The target is a plasmid stabilization system protein of the RelE/ParE family from Capnocytophaga: MSFSLIFHPRAEKELNDIIDYYNVFRENLGFEAYNEIVDYIETLKDFSFVVPKKYEEVRIFFTKRFHFGIHYIVLEELSEVIIIAIINTKQQIKEHQIFNRISDIKD

The starting antibody Fv, numbered sequentially along each chain, is: VH: EVQLVESGGGLVQPGGSLRLSCAASGFRLGIYSMNWVRQAPGKGLEWVGEIANKRYSYTTHYAESVKGRFTISRDDSKNSLYLQMNSLKTEDTAVYYCARDLRVMRYRDHQLADLDPWGQGTTVTVSS VL: DIVMTQTPLSLSVTPGQPASISCKSSQSLLLGKRSTLLNWVLQKPGQSPQRLIYEASLRASGVPDRFSGSGSGTDFTLKISRVEAEDVGVYYCMQGLSPVTFGQGTKLEIK

This is the structural model for those sequences.
Amino acid sequence: MSFSLIFHPRAEKELNDIIDYYNVFRENLGFEAYNEIVDYIETLKDFSFVVPKKYEEVRIFFTKRFHFGIHYIVLEELSEVIIIAIINTKQQIKEHQIFNRISDIKD
Amino acid sequence: EVQLVESGGGLVQPGGSLRLSCAASGFRLGIYSMNWVRQAPGKGLEWVGEIANKRYSYTTHYAESVKGRFTISRDDSKNSLYLQMNSLKTEDTAVYYCARDLRVMRYRDHQLADLDPWGQGTTVTVSS
Amino acid sequence: DIVMTQTPLSLSVTPGQPASISCKSSQSLLLGKRSTLLNWVLQKPGQSPQRLIYEASLRASGVPDRFSGSGSGTDFTLKISRVEAEDVGVYYCMQGLSPVTFGQGTKLEIK
């Protein structure tokens, strides 16, 4: 049975910001980035556990073309995959911000 | 700057038809689900319907009050959304707004809603 | 459909004073214990609606910090700490769970 996908509000904002960023760059590029990221996220419905934990309970699924890390956790008891952050791999990961988002979820 | 502009409103007799357009600028329409919301004179907001993006097969859903009479469509290559209104009734008199849905992912096959921005609206008057 | 009930339906406030608007849903708007599908929308006189609050408590871009939202489950509140003349309009709560429904609206006026 597939897992349900849920976004932390800040991760959803990050996806929208990525779209806007690339559209400034080139007209169709934001749409291409959106589709790759969403394609990768959708696969987590069925094989979220294949990607090992990176730190704490966080797993990171890396996109190939646009170089984003999809940070997520799996709440097995609820059959949920929660998308915590979508961060360009060239950016420094601020783990305290990720931990705060996880805290919000587990509250 | 992200903007939606509706057009095509006007005066029409009961039983008539009208086609509304909504032009998007500053963003790619094709990424988002889109909604129509209306407001009868002196009344509150009433959701009319939604259309999904290509990823979710352009599926549509309608309020019961318009089902079978209204059809939402989109042309992503023209960055435009449409509302075809048939068999119009006096109670369809309203300002019609289009709105972008920021919720780009579904939850358990349901489209969630968070509407931003809204267009400026176009007025439809159905009167004898 | 989820019924959204606002109180009061009309509010007259002296400038600089606080205002509070209540919204109650006929069923919980909490999704997956993490997301609350409650928005507040403001329609100023002669203007289209604009997004004010999302996720029950998060301010939309450009919304002043005198606006705050709170609540959970079925009971929600929008507060304006110090009402200004530009805040006049009709405030709607909106649930985004499906299908979209709105409260009746609360008209805010200045005394």
């Amino acid at each position: 049975m597939s897992f349900s996908l849920i976004f932390h509000p800040r991760a959803e904002k990050e996806l929208n910001d990525i779209i806007d960023y690339y559209n400034v760059f080139r007209e169709n590029l934001g749409f291409e980035a959106y589709n790759e990221i969403v394609d990768y996220i959708e696969t987590l419905k069925d094989f979220s556990f294949v990607v090992p934990k990176k730190y704490e309970e966080v797993r990171i699924f890396f996109t190939k073309r646009f170089h984003f890390g999809i940070h997520y956790i799996v709440l097995e008891e609820l059959s949920e995959v929660i998308i915590i952050a979508i961060i360009n791999t060239k950016q420094q990961i601020k783990e305290h911000q990720i931990f705060n988002r996880i805290s919000d979820i587990k509250d | 700057e992200v903007q939606l502009v509706e057009s095509g409103g006007g005066l029409v007799q009961p039983g008539g038809s009208l086609r509304l357009s909504c032009a998007a600028s500053g963003f790619r329409l094709g990424i988002y689900s889109m909604n129509w919301v209306r407001q009868a004179p002196g009344k509150g907001l009433e959701w009319v319907g939604e259309i999904a993006n290509k990823r979710y097969s352009y599926t549509t859903h309608y309020a019961e009050s318009v089902k079978g009479r209204f059809t939402i469509s989109r042309d992503d290559s023209k960055n435009s959304l449409y509302l075809q209104m048939n068999s119009l009734k006096t109670e369809d008199t309203a300002v019609y707004y289009c709105a972008r849905d920021l919720r780009v992912m579904r939850y358990r096959d349901h489209q969630l809603a968070d509407l931003d921005p809204w267009g400026q609206g176009t007025t439809v008057t159905v009167s004898s | 459909d989820i019924v959204m009930t606002q109180t009061p339906l009309s509010l007259s406030v002296t400038p600089g004073q606080p205002a509070s608007i209540s919204c109650k849903s006929s069923q919980s708007l909490l999704l997956g214990k993490r997301s609350t599908l409650l928005n507040w929308v403001l329609q100023k006189p002669g203007q289209s609606p604009q997004r004010l609050i999302y996720e029950a408590s998060l301010r939309a871009s450009g919304v002043p910090d005198r606006f705050s939202g709170s609540g959970s489950g079925t009971d929600f509140t929008l507060k304006i700490s110090r009402v200004e003349a530009e805040d006049v309009g009709v405030y709607y709560c909106m649930q985004g769970l499906s299908p979209v429904t709105f409260g009746q609206g609360t008209k805010l006026e200045i005394k």

All structures and binding effects here are model predictions, and experiments might show something different.

## Step 1: Heavy-chain 104

The swap is V to Y at heavy-chain position 104, in CDR-H3, where valine rests against target L15 and Y34. The variant underperforms the starting design in silico and is dropped. The tyrosine cannot be placed reliably, so contacts offer no explanation, though the ring may be too large for the site.

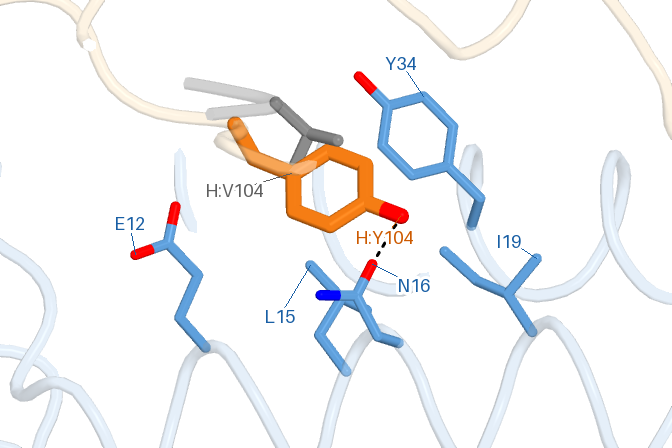
Heavy-chain V (gray) to Y (orange) at position 104, with target E12, L15, N16, I19 and Y34 (blue). The close-ups each come from a single predicted structure, whose polar contacts are dashed; the text goes by what most predictions agree on, which may be fewer bonds.

## Step 2: Light-chain 34

In CDR-L1, R to F at light-chain position 34 replaces an arginine lying against target I82 and I105. This design outperforms the start by a wide margin in silico and becomes the running best.

The phenylalanine keeps both contacts and adds target I6, F7, H8 and P9. This largely nonpolar patch probably suits an aromatic ring better than a charged group that prefers water. Elsewhere, heavy-chain R108 trades a hydrogen bond to target S4 for a salt bridge with target E80.

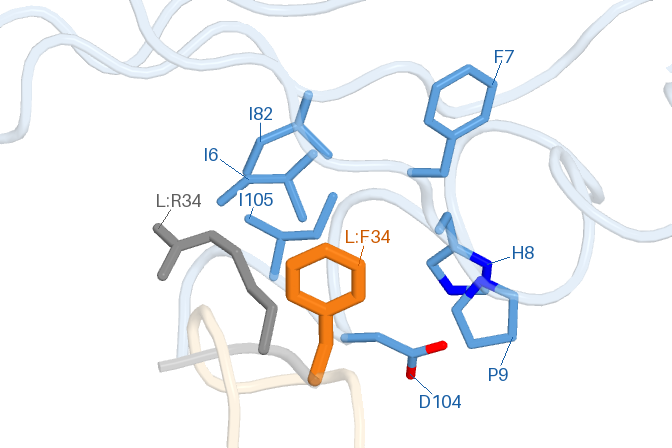
Light-chain R to F at position 34, with target I6, F7, H8, P9, I82 and I105.

## Step 3: Heavy-chain 108

Next comes R to W at heavy-chain position 108, the CDR-H3 arginine that touches target S4 and pairs with E80. In silico it underperforms the running best, so arginine stays. Tryptophan lies against target S4 and hydrogen-bonds to it, but this apparently does not repay the lost salt bridge or the cost of fitting a bulky ring.

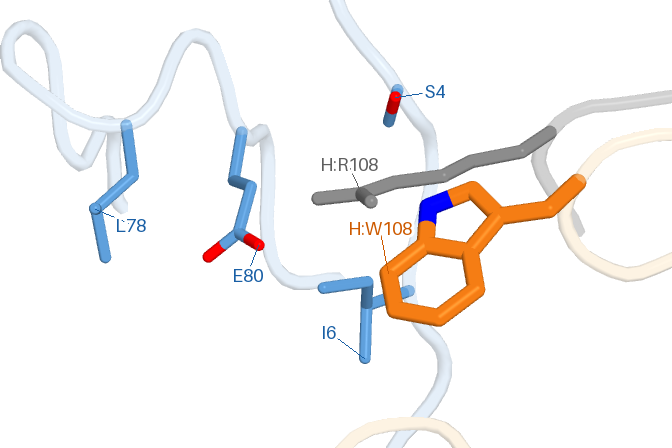
Heavy-chain R to W at position 108, with target S4, I6, L78 and E80.

## Step 4: Light-chain 32

G to R at light-chain position 32 adds a side chain where CDR-L1 only grazes target I6. The variant outperforms the running best in silico and takes its place. The new arginine forms a salt bridge with target E80, while light-chain F34 loses touch with target F7. The likely gain is a charge pair that glycine cannot make.

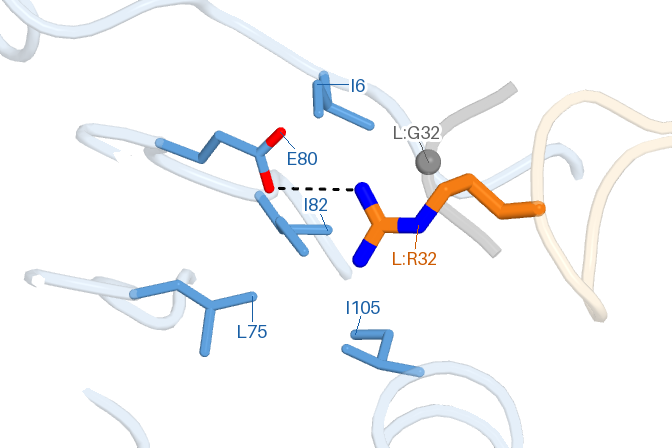
Light-chain G to R at position 32, with target I6, L75, E80 and I82.

## Step 5: Heavy-chain 28

The swap is R to I at heavy-chain position 28, in CDR-H1, where arginine hydrogen-bonds to target N28 and leans on N28 and F31. The result is about level with the running best in silico and is not kept. Isoleucine preserves the packing without the hydrogen bond, suggesting that the bond matters little, although several contacts also shift elsewhere.

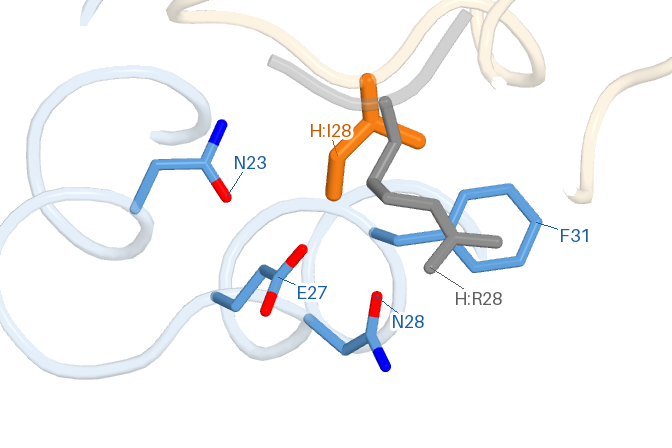
Heavy-chain R to I at position 28, with target N23, E27, N28 and F31.

## Step 6: Heavy-chain 55

In CDR-H2, R to Y at heavy-chain position 55 replaces an arginine that hydrogen-bonds to target Y34 and N35, touches V38 and forms a salt bridge with D39. The variant falls far short, underperforming the running best in silico, and is dropped.

Tyrosine lies along target Y34, N35, V38 and E42 and hydrogen-bonds to D39. Broad packing and a neutral hydroxyl seem a poor substitute for a positive charge beside this acidic stretch.

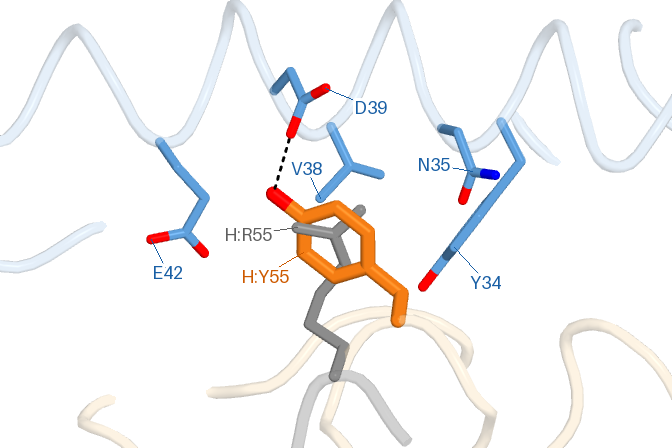
Heavy-chain R to Y at position 55, with target Y34, N35, V38, D39 and E42.

## Step 7: Heavy-chain 28 and 105

Two heavy-chain swaps come together: R to I at position 28 and M to F at position 105. The arginine contacts target N28 and F31, and the methionine, in CDR-H3, touches target F7 and V38. The pair underperforms the running best in silico and is set aside.

The isoleucine keeps only target F31, while the phenylalanine touches target L5, F7, V38 and I41. Heavy-chain R108 loses its backbone hydrogen bond with target L5, and heavy-chain D109 its salt bridge with target K45. Since the position 28 swap alone is neutral, the cost may come from how the ring sits among these neighbors, or from the combination.

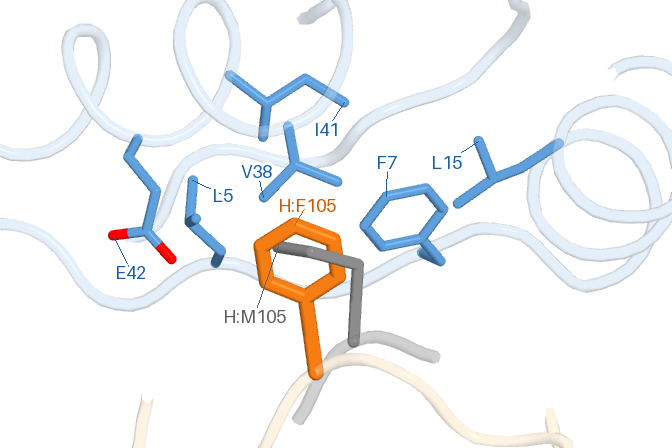
Heavy-chain M to F at position 105, with target L5, F7, V38 and I41.

## Step 8: Heavy-chain 104 and 105

Here M to F at heavy-chain position 105 is paired with V to L at position 104. The methionine touches target F7 and V38; the valine touches target L15 and Y34, and its backbone hydrogen-bonds to E12. Together the swaps outperform the running best in silico, and both are carried forward.

Leucine keeps the backbone bond and contacts target L15 and N16. Phenylalanine now sits against target F7, E12, L15 and V38, adding its own backbone bond to E12. The bonds to target L5 and K45 are lost again, so their loss alone is unlikely to explain step 7. The two side chains may fit better as a pair, but neither can be credited separately.

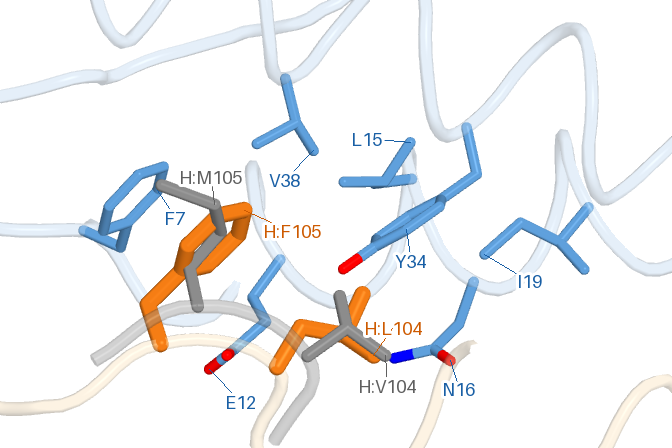
Heavy-chain V to L at position 104 and M to F at position 105, with target F7, E12, L15, N16 and V38.

## Step 9: Heavy-chain 32 and 104

The heavy chain receives Y to W at position 32 and L to F at position 104. The CDR-H1 tyrosine only brushes target N16 and I19, while the leucine contacts target E12, L15 and N16. In silico this design greatly underperforms the running best and is discarded.

Tryptophan meets target I19, and phenylalanine spreads over target E12, L15, N16, I19 and Y34. The added contacts do not explain the drop. Crowding at position 104 would agree with step 1, but either swap could be responsible.

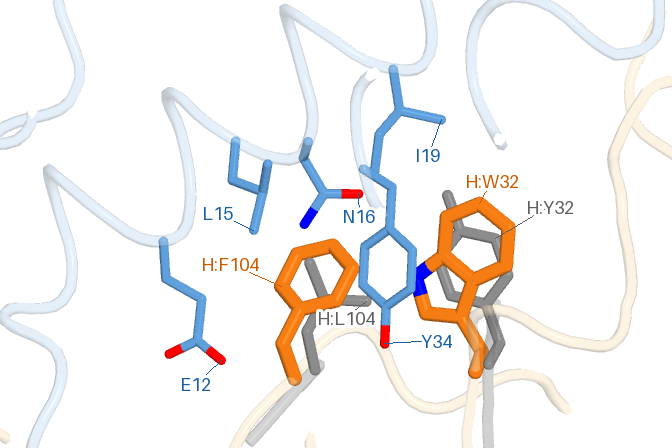
Heavy-chain Y to W at position 32 and L to F at position 104, with target E12, L15, N16, I19 and Y34.

## Step 10: Heavy-chain 55

R to W at heavy-chain position 55 replaces the arginine engaging target Y34, N35, V38 and D39. The swap underperforms the running best in silico and is not kept. Tryptophan rests on target V38 and E42, and the missing hydrogen bonds to N35 and salt bridge with D39 are the probable cost.

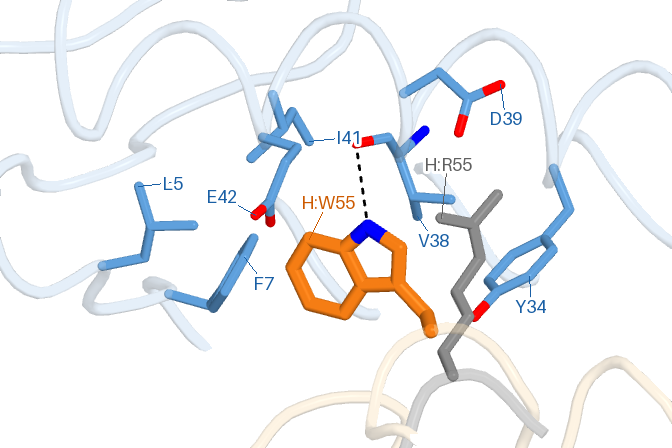
Heavy-chain R to W at position 55, with target Y34, V38, D39 and E42.

## Step 11: Heavy-chain 103

The swap is R to Q at heavy-chain position 103, where the CDR-H3 arginine lies against target E12 and forms a salt bridge with it. It underperforms the running best by a large margin in silico, so arginine remains. The shorter, neutral glutamine scarcely reaches E12, which points to the lost charge pair. Heavy-chain R55 also loses its hold on target Y34 and N35, which may contribute.

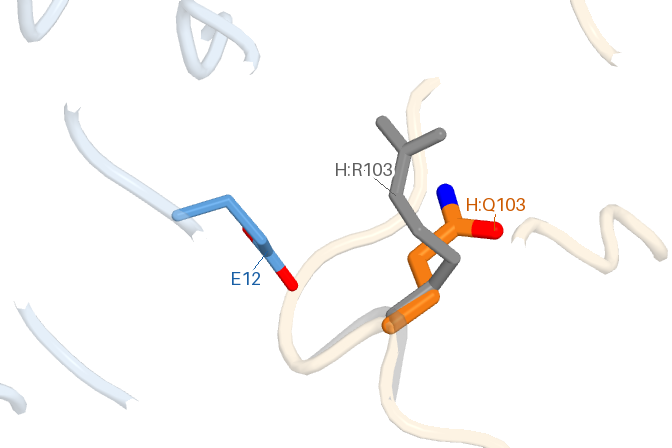
Heavy-chain R to Q at position 103, with target E12.

## Step 12: Heavy-chain 28

R to A at heavy-chain position 28 trims the side chain that hydrogen-bonds to target N28 and touches F31. The variant roughly matches the running best in silico without replacing it. Alanine still touches F31, so the rest of the arginine appears dispensable.

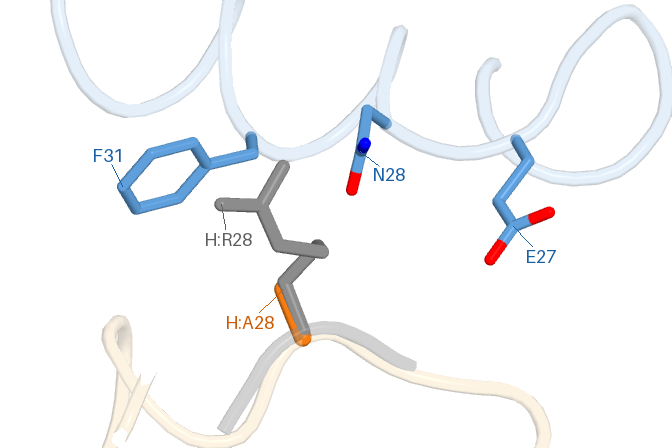
Heavy-chain R to A at position 28, with target E27, N28 and F31.

## Step 13: Heavy-chain 28 and 101

R to I at heavy-chain position 28 is joined by D to N at heavy-chain position 101. The arginine contacts target N28 and F31, whereas the CDR-H3 aspartate has no lasting target contact. Performance in silico is essentially unchanged, and the running best stands. Isoleucine touches F31, and asparagine likewise finds no steady partner. Both swaps seem tolerated, although heavy-chain F105 loses its backbone bond to target E12.

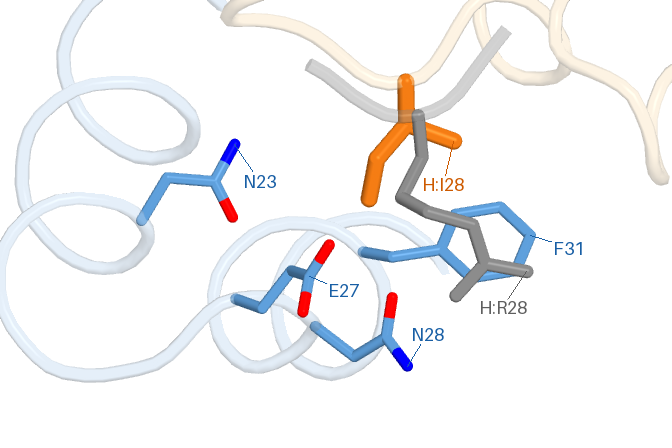
Heavy-chain R to I at position 28, with target N23, E27, N28 and F31.

## Step 14: Heavy-chain 108

R to H at heavy-chain position 108 replaces an arginine paired with target E80. The design is on a par with the running best in silico and is not adopted. Histidine gives up the salt bridge and touches target I6. Light-chain R32, absent in step 3, also pairs with E80 and may make this charge expendable.

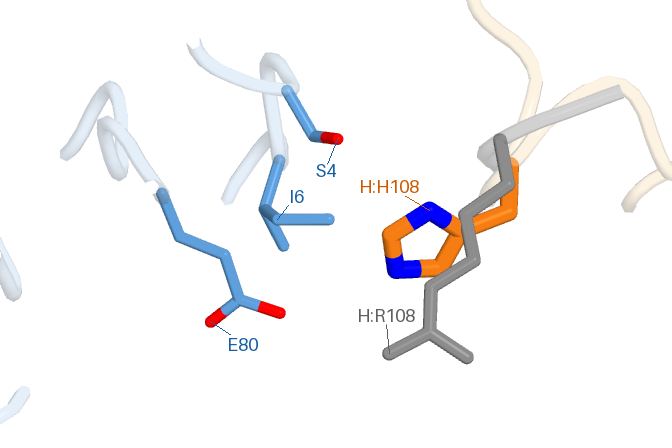
Heavy-chain R to H at position 108, with target S4, I6 and E80.

## Step 15: Heavy-chain 55

R to L at heavy-chain position 55 puts an aliphatic side chain where arginine contacts target Y34, N35, V38 and D39. In silico the variant heavily underperforms the running best and is dropped. Leucine touches only target E42. Like tyrosine and tryptophan, it cannot form the salt bridge with D39, the likeliest shared cause.

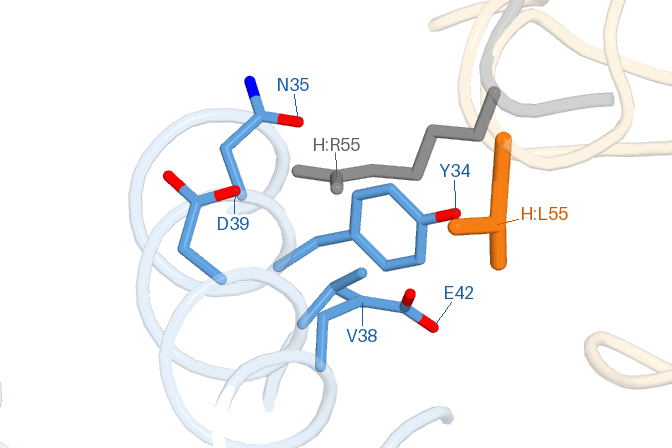
Heavy-chain R to L at position 55, with target Y34, N35, V38, D39 and E42.

## Step 16: Heavy-chain 108

R to K at heavy-chain position 108 changes the basic side chain paired with target E80. It comes out about even in silico with the running best, which is retained. Lysine keeps the salt bridge and touches target I6, suggesting that arginine's particular shape is not needed here.

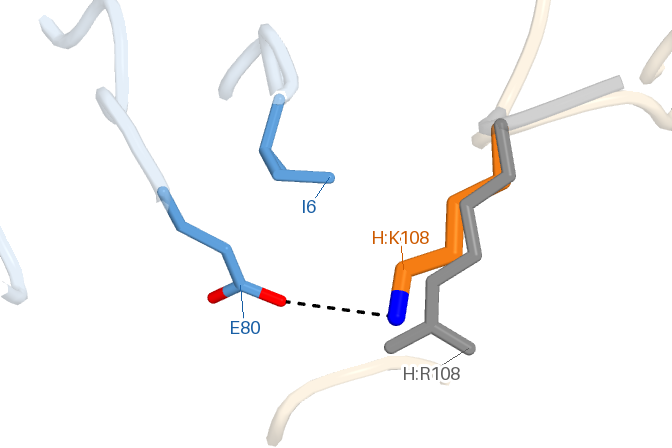
Heavy-chain R to K at position 108, with target I6 and E80.

## The overall best design

The design from step 8 is the overall best, and it far outperforms the start in silico. It carries light-chain R32 and F34 and heavy-chain L104 and F105, and its interface is predicted with confidence.

Its sequence is: VH: EVQLVESGGGLVQPGGSLRLSCAASGFRLGIYSMNWVRQAPGKGLEWVGEIANKRYSYTTHYAESVKGRFTISRDDSKNSLYLQMNSLKTEDTAVYYCARDLRLFRYRDHQLADLDPWGQGTTVTVSS VL: DIVMTQTPLSLSVTPGQPASISCKSSQSLLLRKFSTLLNWVLQKPGQSPQRLIYEASLRASGVPDRFSGSGSGTDFTLKISRVEAEDVGVYYCMQGLSPVTFGQGTKLEIK

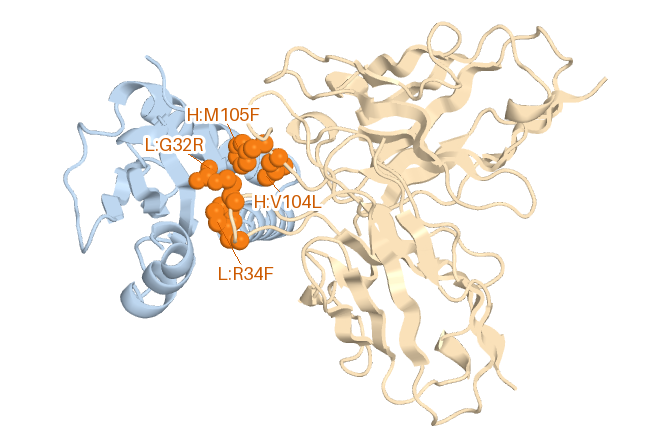
The final complex, with the target pale blue, the binder pale orange and side chains that differ from the start as orange spheres.

## What this target wants from a binder

The predictions favor positive charges facing the target's acidic residues: arginine at heavy-chain 55 for D39, at heavy-chain 103 for E12 and at light-chain 32 for E80. On nonpolar surfaces they favor phenylalanine at light-chain 34, against target P9, I82 and I105, and leucine with phenylalanine at heavy-chain 104 and 105, against target F7, L15 and V38. Heavy-chain 28 tolerates alanine or isoleucine, and heavy-chain 108 accepts histidine or lysine with light-chain R32 present.

The predictions disfavor neutral replacements at heavy-chain 55 and 103, tryptophan at heavy-chain 108 and, more tentatively, aromatic rings at heavy-chain 104. Above all, they argue against giving up the salt bridges to target D39 or E12, even where a replacement offers broader packing.